The surface this nanobody covers is a patch of short helices and loops near the C-terminus of a bacterial SGNH hydrolase-type esterase domain-containing protein, where hydrophobic side chains lie among charged ones. Every structure and outcome here is a computed prediction, and none comes from an experiment.

Target sequence: MRRSIFILASLIIISCSPLRQYQYLPEVKAWETEIQKFEQLDNKERYPAESVMFAGSSSIRLWSALKEDMAPYPVIQRGYGGAKLSDFAVYADRIFDPHKCSAIAIFIANDIVGSEKDKSPEEVLTLYKSVIKTIRKNQPETPVFWIAITPTSSRWKVWPEIQKANNLIKEYCDNSKNLYFIKTDLAFLDEDGKPINEFFRDDLLHLNADGYAVWKKIIKDELDRVLKHN

Starting nanobody: QVQLVESGGGLVQAGASLRLSCAASGSTKSILPLTMGWYRQAPGKQRELVAAIMVPSDQTNYADSVKGRFTISRDRAKNMVYLQMNSLKPEDTAVYYCNFLLLRGPKTYRSWGQGTQVTVSS

Predicted starting complex, target first:
Amino acid sequence: MRRSIFILASLIIISCSPLRQYQYLPEVKAWETEIQKFEQLDNKERYPAESVMFAGSSSIRLWSALKEDMAPYPVIQRGYGGAKLSDFAVYADRIFDPHKCSAIAIFIANDIVGSEKDKSPEEVLTLYKSVIKTIRKNQPETPVFWIAITPTSSRWKVWPEIQKANNLIKEYCDNSKNLYFIKTDLAFLDEDGKPINEFFRDDLLHLNADGYAVWKKIIKDELDRVLKHN
Amino acid sequence: QVQLVESGGGLVQAGASLRLSCAASGSTKSILPLTMGWYRQAPGKQRELVAAIMVPSDQTNYADSVKGRFTISRDRAKNMVYLQMNSLKPEDTAVYYCNFLLLRGPKTYRSWGQGTQVTVSS
């Protein structure tokens, strides 16, 4: 009787929100200034009701031609450099709650980078599910697209772990209503299965204009497929 | 499938110029060119890159042996690529192949032309 009650209480404690371990970390709180910049934009700018929101890390932030590339879709751009799911999930309500979107596209690539602080693929999925739960509070039917973490030479050593994270998210999307996975690996790997470095800046991590032309085509084709059938 | 057709090869004297053209046929709106280029293969040698141009940036890359003599360009409205070959030398004698890197759906593919002969006599 007493052992069974303790085991049940331990299971309840283990099932606590994944955000609790992150929300008070200094490195997560350090993003407050970037989120306040997004909130200032939300106060200054007006977006069409059917806008597509692009949110996530530096490859969203650095997509300077996003508005032109996604035409005729109006866009909302909310990328910040170095974003991890552990901070993005903590701020997700402040990022998404101000908007009602026709679709949301998310790219976040900094949880598995080859450091000792890398998250497991399973923790990446857990945090993404938390982001989706937050979005669904106010946008229960909005299509949400995961832009697959794109293979790069700079992170090639951990690409197998990144692939595992992408695969878990794909399975989650495939088994969920209005969640979609945008595959990027086949377009960015050459015949030898290596990254096509000509699509990247000198850091071999961030896309150049030619790399964004590939993202534009793949992402826009998936937006067209899903949104023009709805 | 996309098919590439080269033209403009021939026999010329050293110091002369030639212009190669490559046209893509069978293209659809679902196929996006990413890289266009020229390779060459001399008898008994390996095929080597001569020049490439990236789409849409138009950034170019040249083999050292042709820098300053050859210029790659493309027609933005058509899926065509050109190689202007000036100050030709006997060592430029080779079969020249057009190559595109293409995006179809979510995947990249390479397509090769059948080649055009360039012969430079001394």

Residues are numbered sequentially along each chain, with no antibody numbering scheme. All mutations are in the binder, and each trial is made on the best design so far and compared with it.

Problem: What does T108->R do in CDR3?

Solution: The modelled interaction gets much weaker, and the mutation is dropped. T108 hydrogen-bonds to the backbone of target L186 and rests against A187. The arginine variant has no reliable pose, so one can only infer that a long, charged side chain fits poorly so close to the target's backbone.

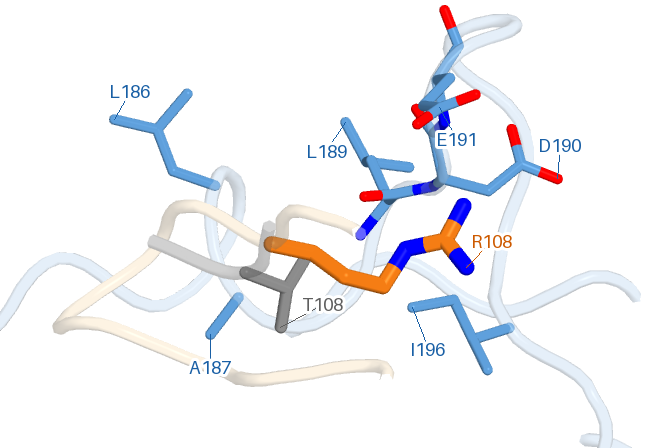
T108->R, laid onto the earlier design's pose near target L186 and A187, with the old side chain gray, the new one orange and target residues blue. Throughout, dashed lines are the polar contacts of just the one model drawn; a bond that most other predictions lack is treated as absent in the text.

Problem: How does L103->F, also in CDR3, fare?

Solution: It is expected to hurt badly and is discarded. L103 lies against target V214 and K217, whereas the phenylalanine variant cannot be placed with confidence. A rigid ring may be too bulky here.

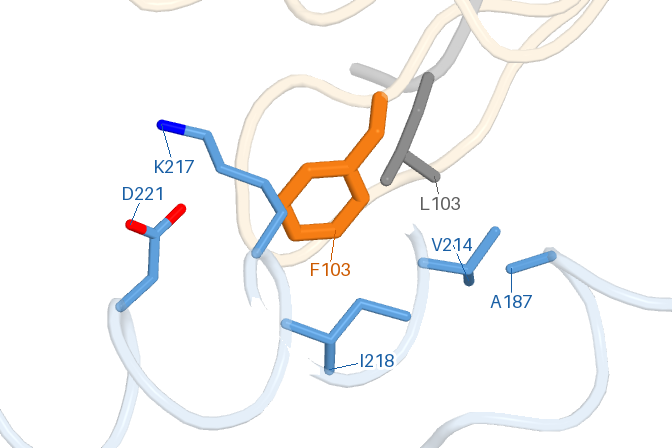
L103->F beside target V214, K217 and I218.

Problem: What follows from V55->L in CDR2?

Solution: Predicted binding is essentially unchanged, so valine stays. It only grazes target D210, and leucine grazes D210 and A213. Neither seems engaged enough to matter.

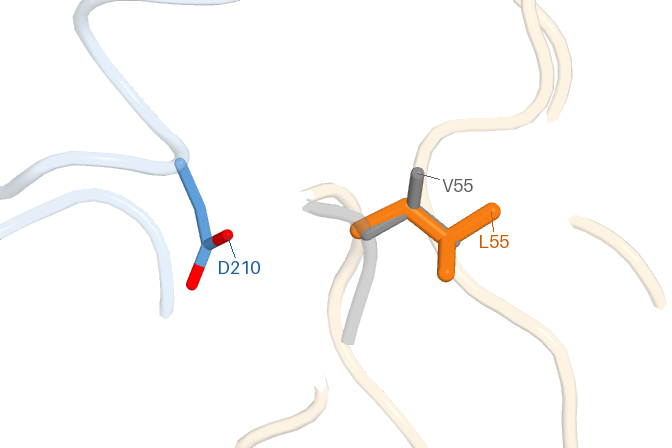
V55->L near target D210.

Problem: What is the effect of M54->K in CDR2?

Solution: The modelled interaction gets weaker, and methionine is retained. M54 sits against target E198, F199 and D210. Lysine keeps the acidic neighbours and hydrogen-bonds to the E198 backbone, but loses F199, while binder T108 gains a bond to the target's L189 backbone. No salt bridge forms, so the charge may cost more to shield from water than it earns.

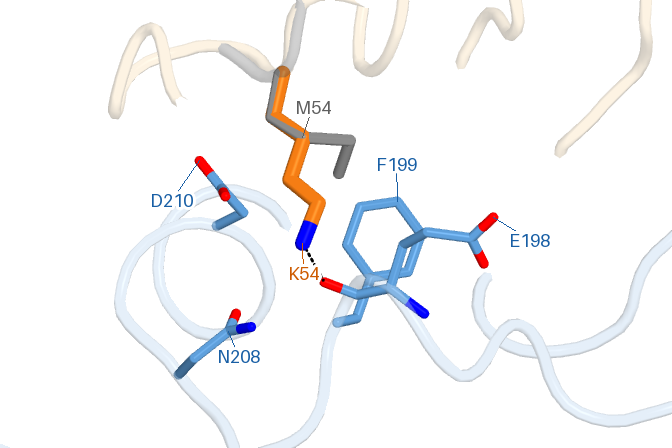
M54->K among target E198, F199 and D210.

Problem: And S30->M, in CDR1?

Solution: This is expected to hurt and is not kept. Both residues merely brush target K217, so the contacts do not explain the loss.

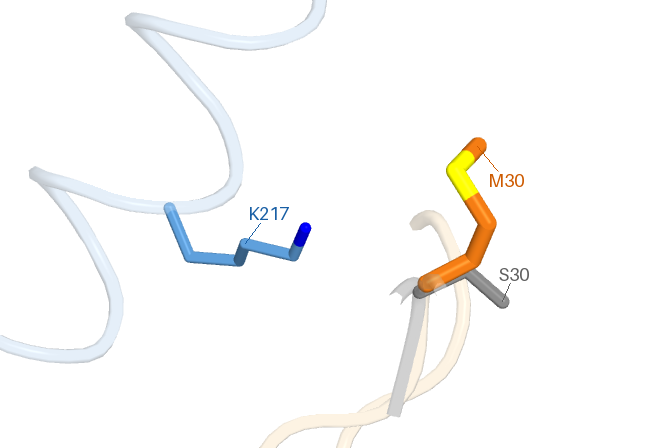
S30->M near target K217.

Problem: What happens with Q59->K + P106->T + K107->R?

Solution: The modelled interaction gets stronger, and this becomes the best design so far. In CDR3, P106 had a backbone hydrogen bond with target A187, whereas threonine leans on K183. Arginine at 107 lies against target L186 as lysine did. Position 59, in CDR2, makes no lasting contact either way. The mutations arrive together, so none can be credited alone.

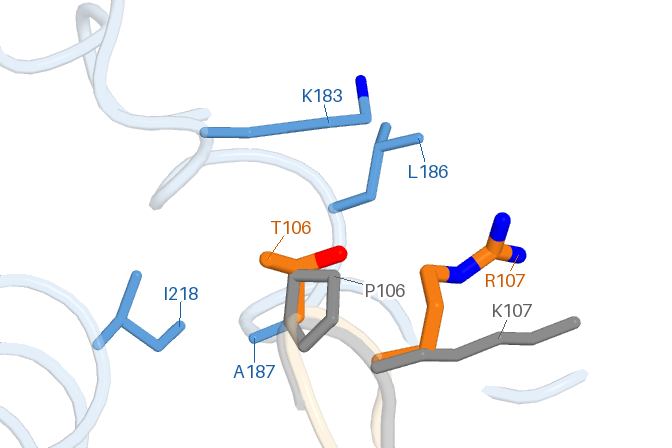
P106->T and K107->R with target K183, L186 and A187.

Problem: Where does L32->D + L101->F + T106->P lead?

Solution: Predicted binding falls sharply, and the set is dropped. Aspartate at 32 in CDR1 still meets target K217, but without a salt bridge. In CDR3, phenylalanine at 101 touches I196 in place of leucine's partner F199, and proline at 106 trades firm contact with K183 for glancing ones. Binder L103 also loses target V214. Disturbed hydrophobic packing is a plausible cause, though no single mutation is isolated.

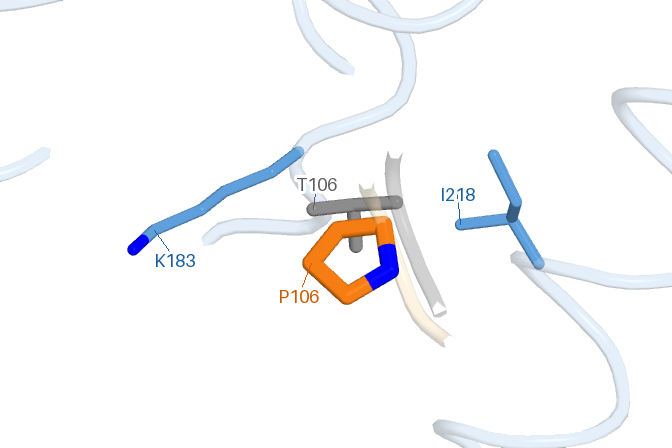
T106->P near target K183 and I218.

Problem: How does the design respond to L34->V + P56->N + L103->I?

Solution: The modelled interaction gets far weaker, so none of these is kept. Shortening L34 in CDR1 preserves contact with target F199 but gives up V214. Isoleucine at 103 holds V214 and I218 but loses K217, and binder L101 comes away from F199. Asparagine at 56 in CDR2 adds a hydrogen bond to the target's A209 backbone. That gain perhaps cannot offset the looser packing, but the individual effects are unknown.

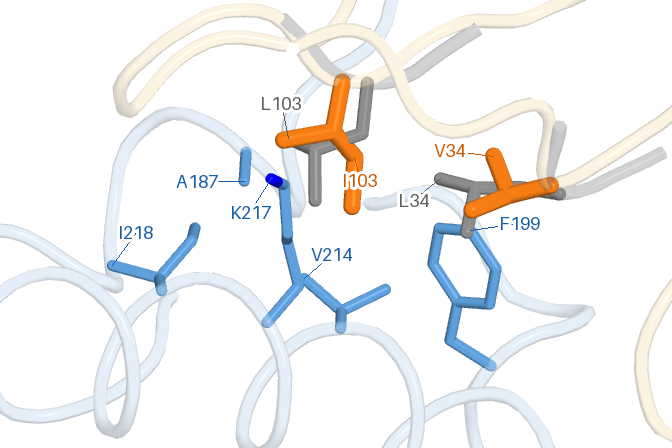
L103->I and L34->V against target F199, V214, K217 and I218.

Problem: What does P56->A do by itself?

Solution: It is expected to help and joins the best design so far. Proline rested on target D210 and A213. Alanine loses A213 but stays against D210 and hydrogen-bonds to it through the binder's backbone. Proline has no backbone NH to donate, so freeing that group probably explains the gain, which comes despite the loss of a salt bridge between binder R110 and target E191.

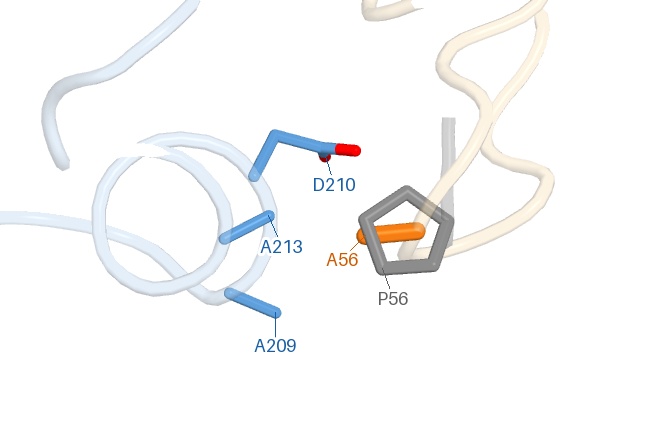
P56->A beside target A209, D210 and A213.

Problem: What comes of T106->I?

Solution: The prediction holds level, and threonine remains. In the best design so far, T106 both touches target K183 and shares a backbone hydrogen bond with A187. Isoleucine does the same, suggesting that the hydroxyl is dispensable.

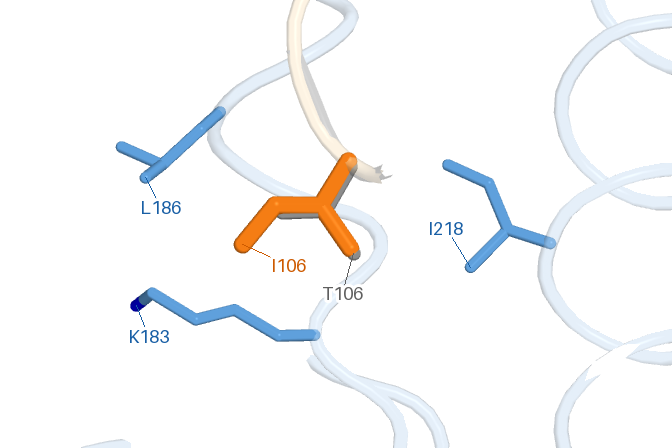
T106->I near target K183, L186 and I218.

Problem: How does A56->K compare?

Solution: Modelled binding is about the same, so alanine stays. Lysine adds contact with target A209 and A213 and preserves the backbone bond to D210. This fits the idea that the free NH matters more here than side-chain reach.

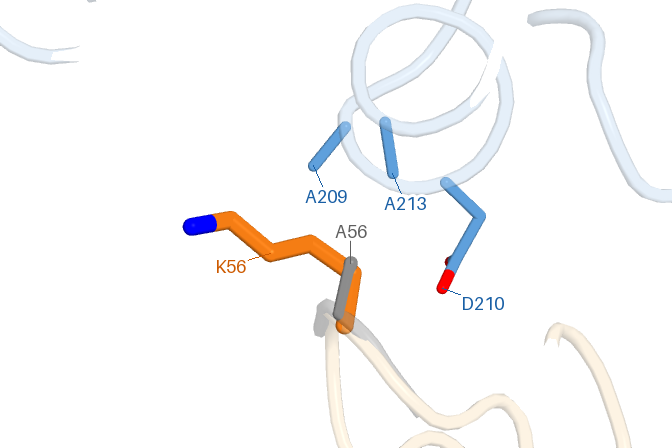
A56->K with target A209, D210 and A213.

Problem: What is the result of M54->G?

Solution: It is expected to make little difference and is not adopted. Glycine gives up methionine's packing against target E198, F199 and D210, leaving only a faint touch on D210. That packing therefore seems dispensable, and the earlier lysine probably suffered from what it introduced more than from what it removed.

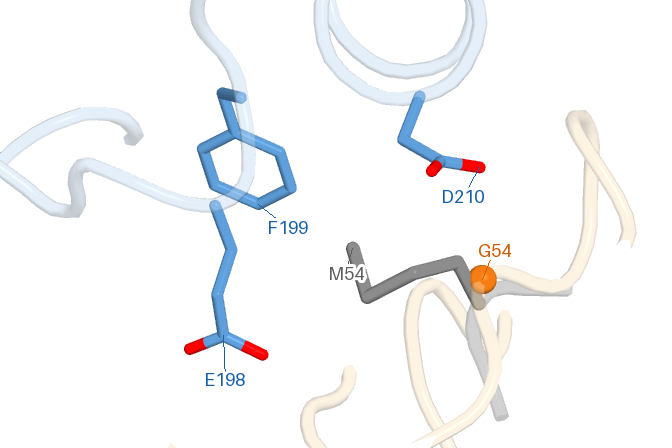
M54->G near target E198, F199 and D210.

Problem: What about S57->G in CDR2?

Solution: The modelled interaction gets weaker, and serine is kept. S57 hydrogen-bonds to target D210 through both backbone and hydroxyl, while glycine can offer only its backbone. Binder V55 gains a backbone bond to D210, and binder M54 slips off F199. The hydroxyl, a natural partner for a carboxylate, appears to be worth having.

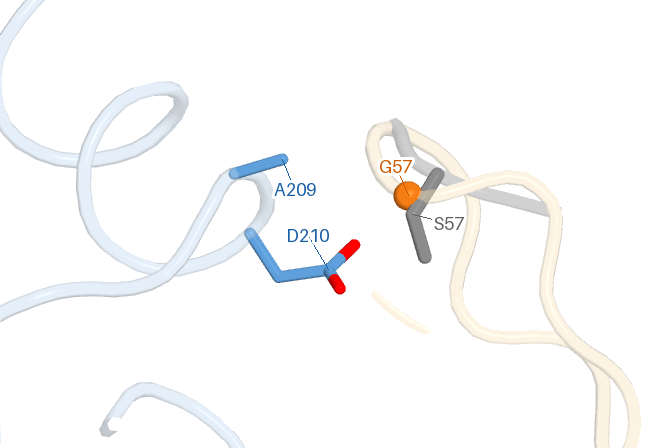
S57->G beside target A209 and D210.

Problem: How does S57->P play out?

Solution: This is expected to hurt severely and is dropped. Proline has neither hydroxyl nor backbone NH, and it rests on target A209 with no bond to D210. Binder A56 loses its bond to D210 too, and M54 leaves E198 and F199. Binder T108 now meets target I196 and F199, and R110 forms a salt bridge with E198, suggesting that the nanobody shifts once its hold on D210 is gone.

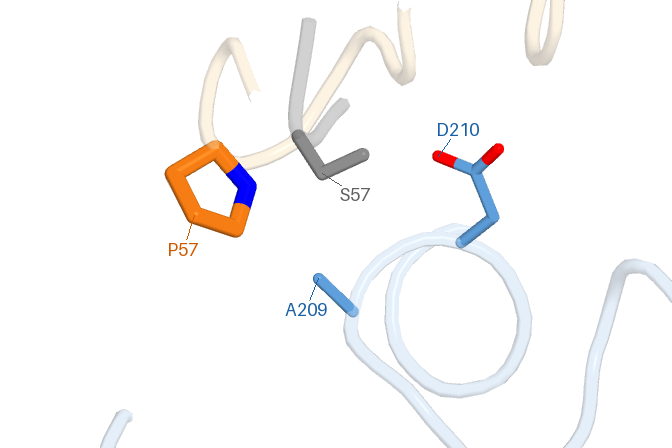
S57->P beside target A209 and D210.

Problem: What does A56->G + L101->I + T106->S bring?

Solution: The modelled interaction gets much weaker, and the set is discarded. Glycine at 56 keeps the backbone bond to target D210 but no longer packs against it. Isoleucine at 101 loses F199 and finds no stable partner. Serine at 106 retains the K183 and A187 contacts, and binder T108 gains a bond to the target's L189 backbone. Lost packing or a floppier CDR2 could be responsible, but this trial cannot separate them.

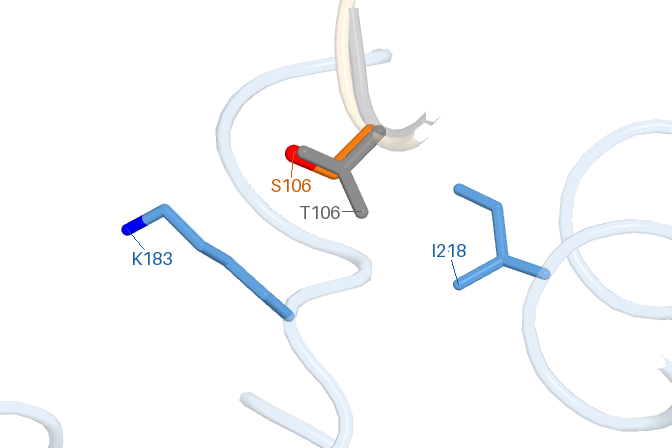
T106->S near target K183 and I218.

Problem: What changes with R107->N in CDR3?

Solution: Predicted binding hardly moves, and arginine stays. It lies along target L186, whereas asparagine only skims L186 and A187. Neither length nor positive charge seems essential here.

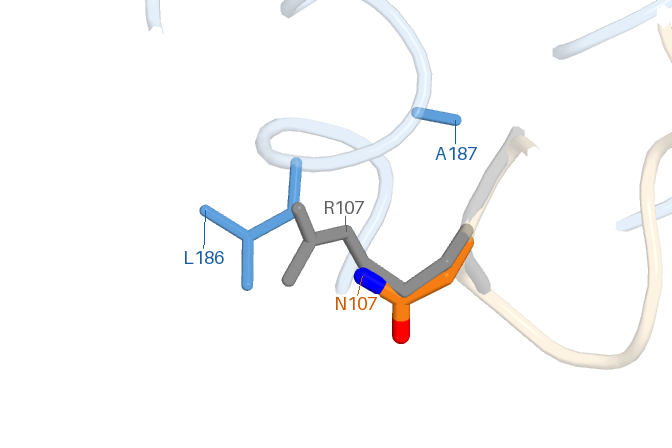
R107->N near target L186 and A187.

The best design overall carries P56->A + Q59->K + P106->T + K107->R. It has a confidently modelled interface and is predicted to bind far better than the starting nanobody.

Final sequence: QVQLVESGGGLVQAGASLRLSCAASGSTKSILPLTMGWYRQAPGKQRELVAAIMVASDKTNYADSVKGRFTISRDRAKNMVYLQMNSLKPEDTAVYYCNFLLLRGTRTYRSWGQGTQVTVSS

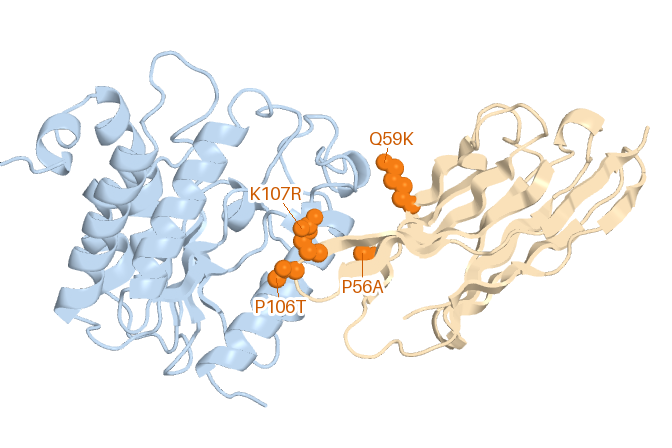
The final complex, with the target pale blue, the binder pale orange and side chains that differ from the start shown as orange spheres.

For this target, the predictions favor a CDR2 that offers hydrogen-bond donors to D210: a free backbone NH at binder position 56, from alanine or lysine, and serine at 57. They favor leucines at binder positions 32, 34, 101 and 103 over the patch formed by target F199, V214, K217 and I218, although only 103 was changed alone. In CDR3, they favor T108 against the target's backbone around A187, with threonine or isoleucine at 106 beside target K183.

Binder positions 55 and 107 tolerate the substitutions tried, and 54 accepts glycine. The predictions argue against proline at 56 or 57, glycine at 57, phenylalanine at 103, arginine at 108, lysine at 54 and methionine at 30, and against combinations that loosen the leucine packing.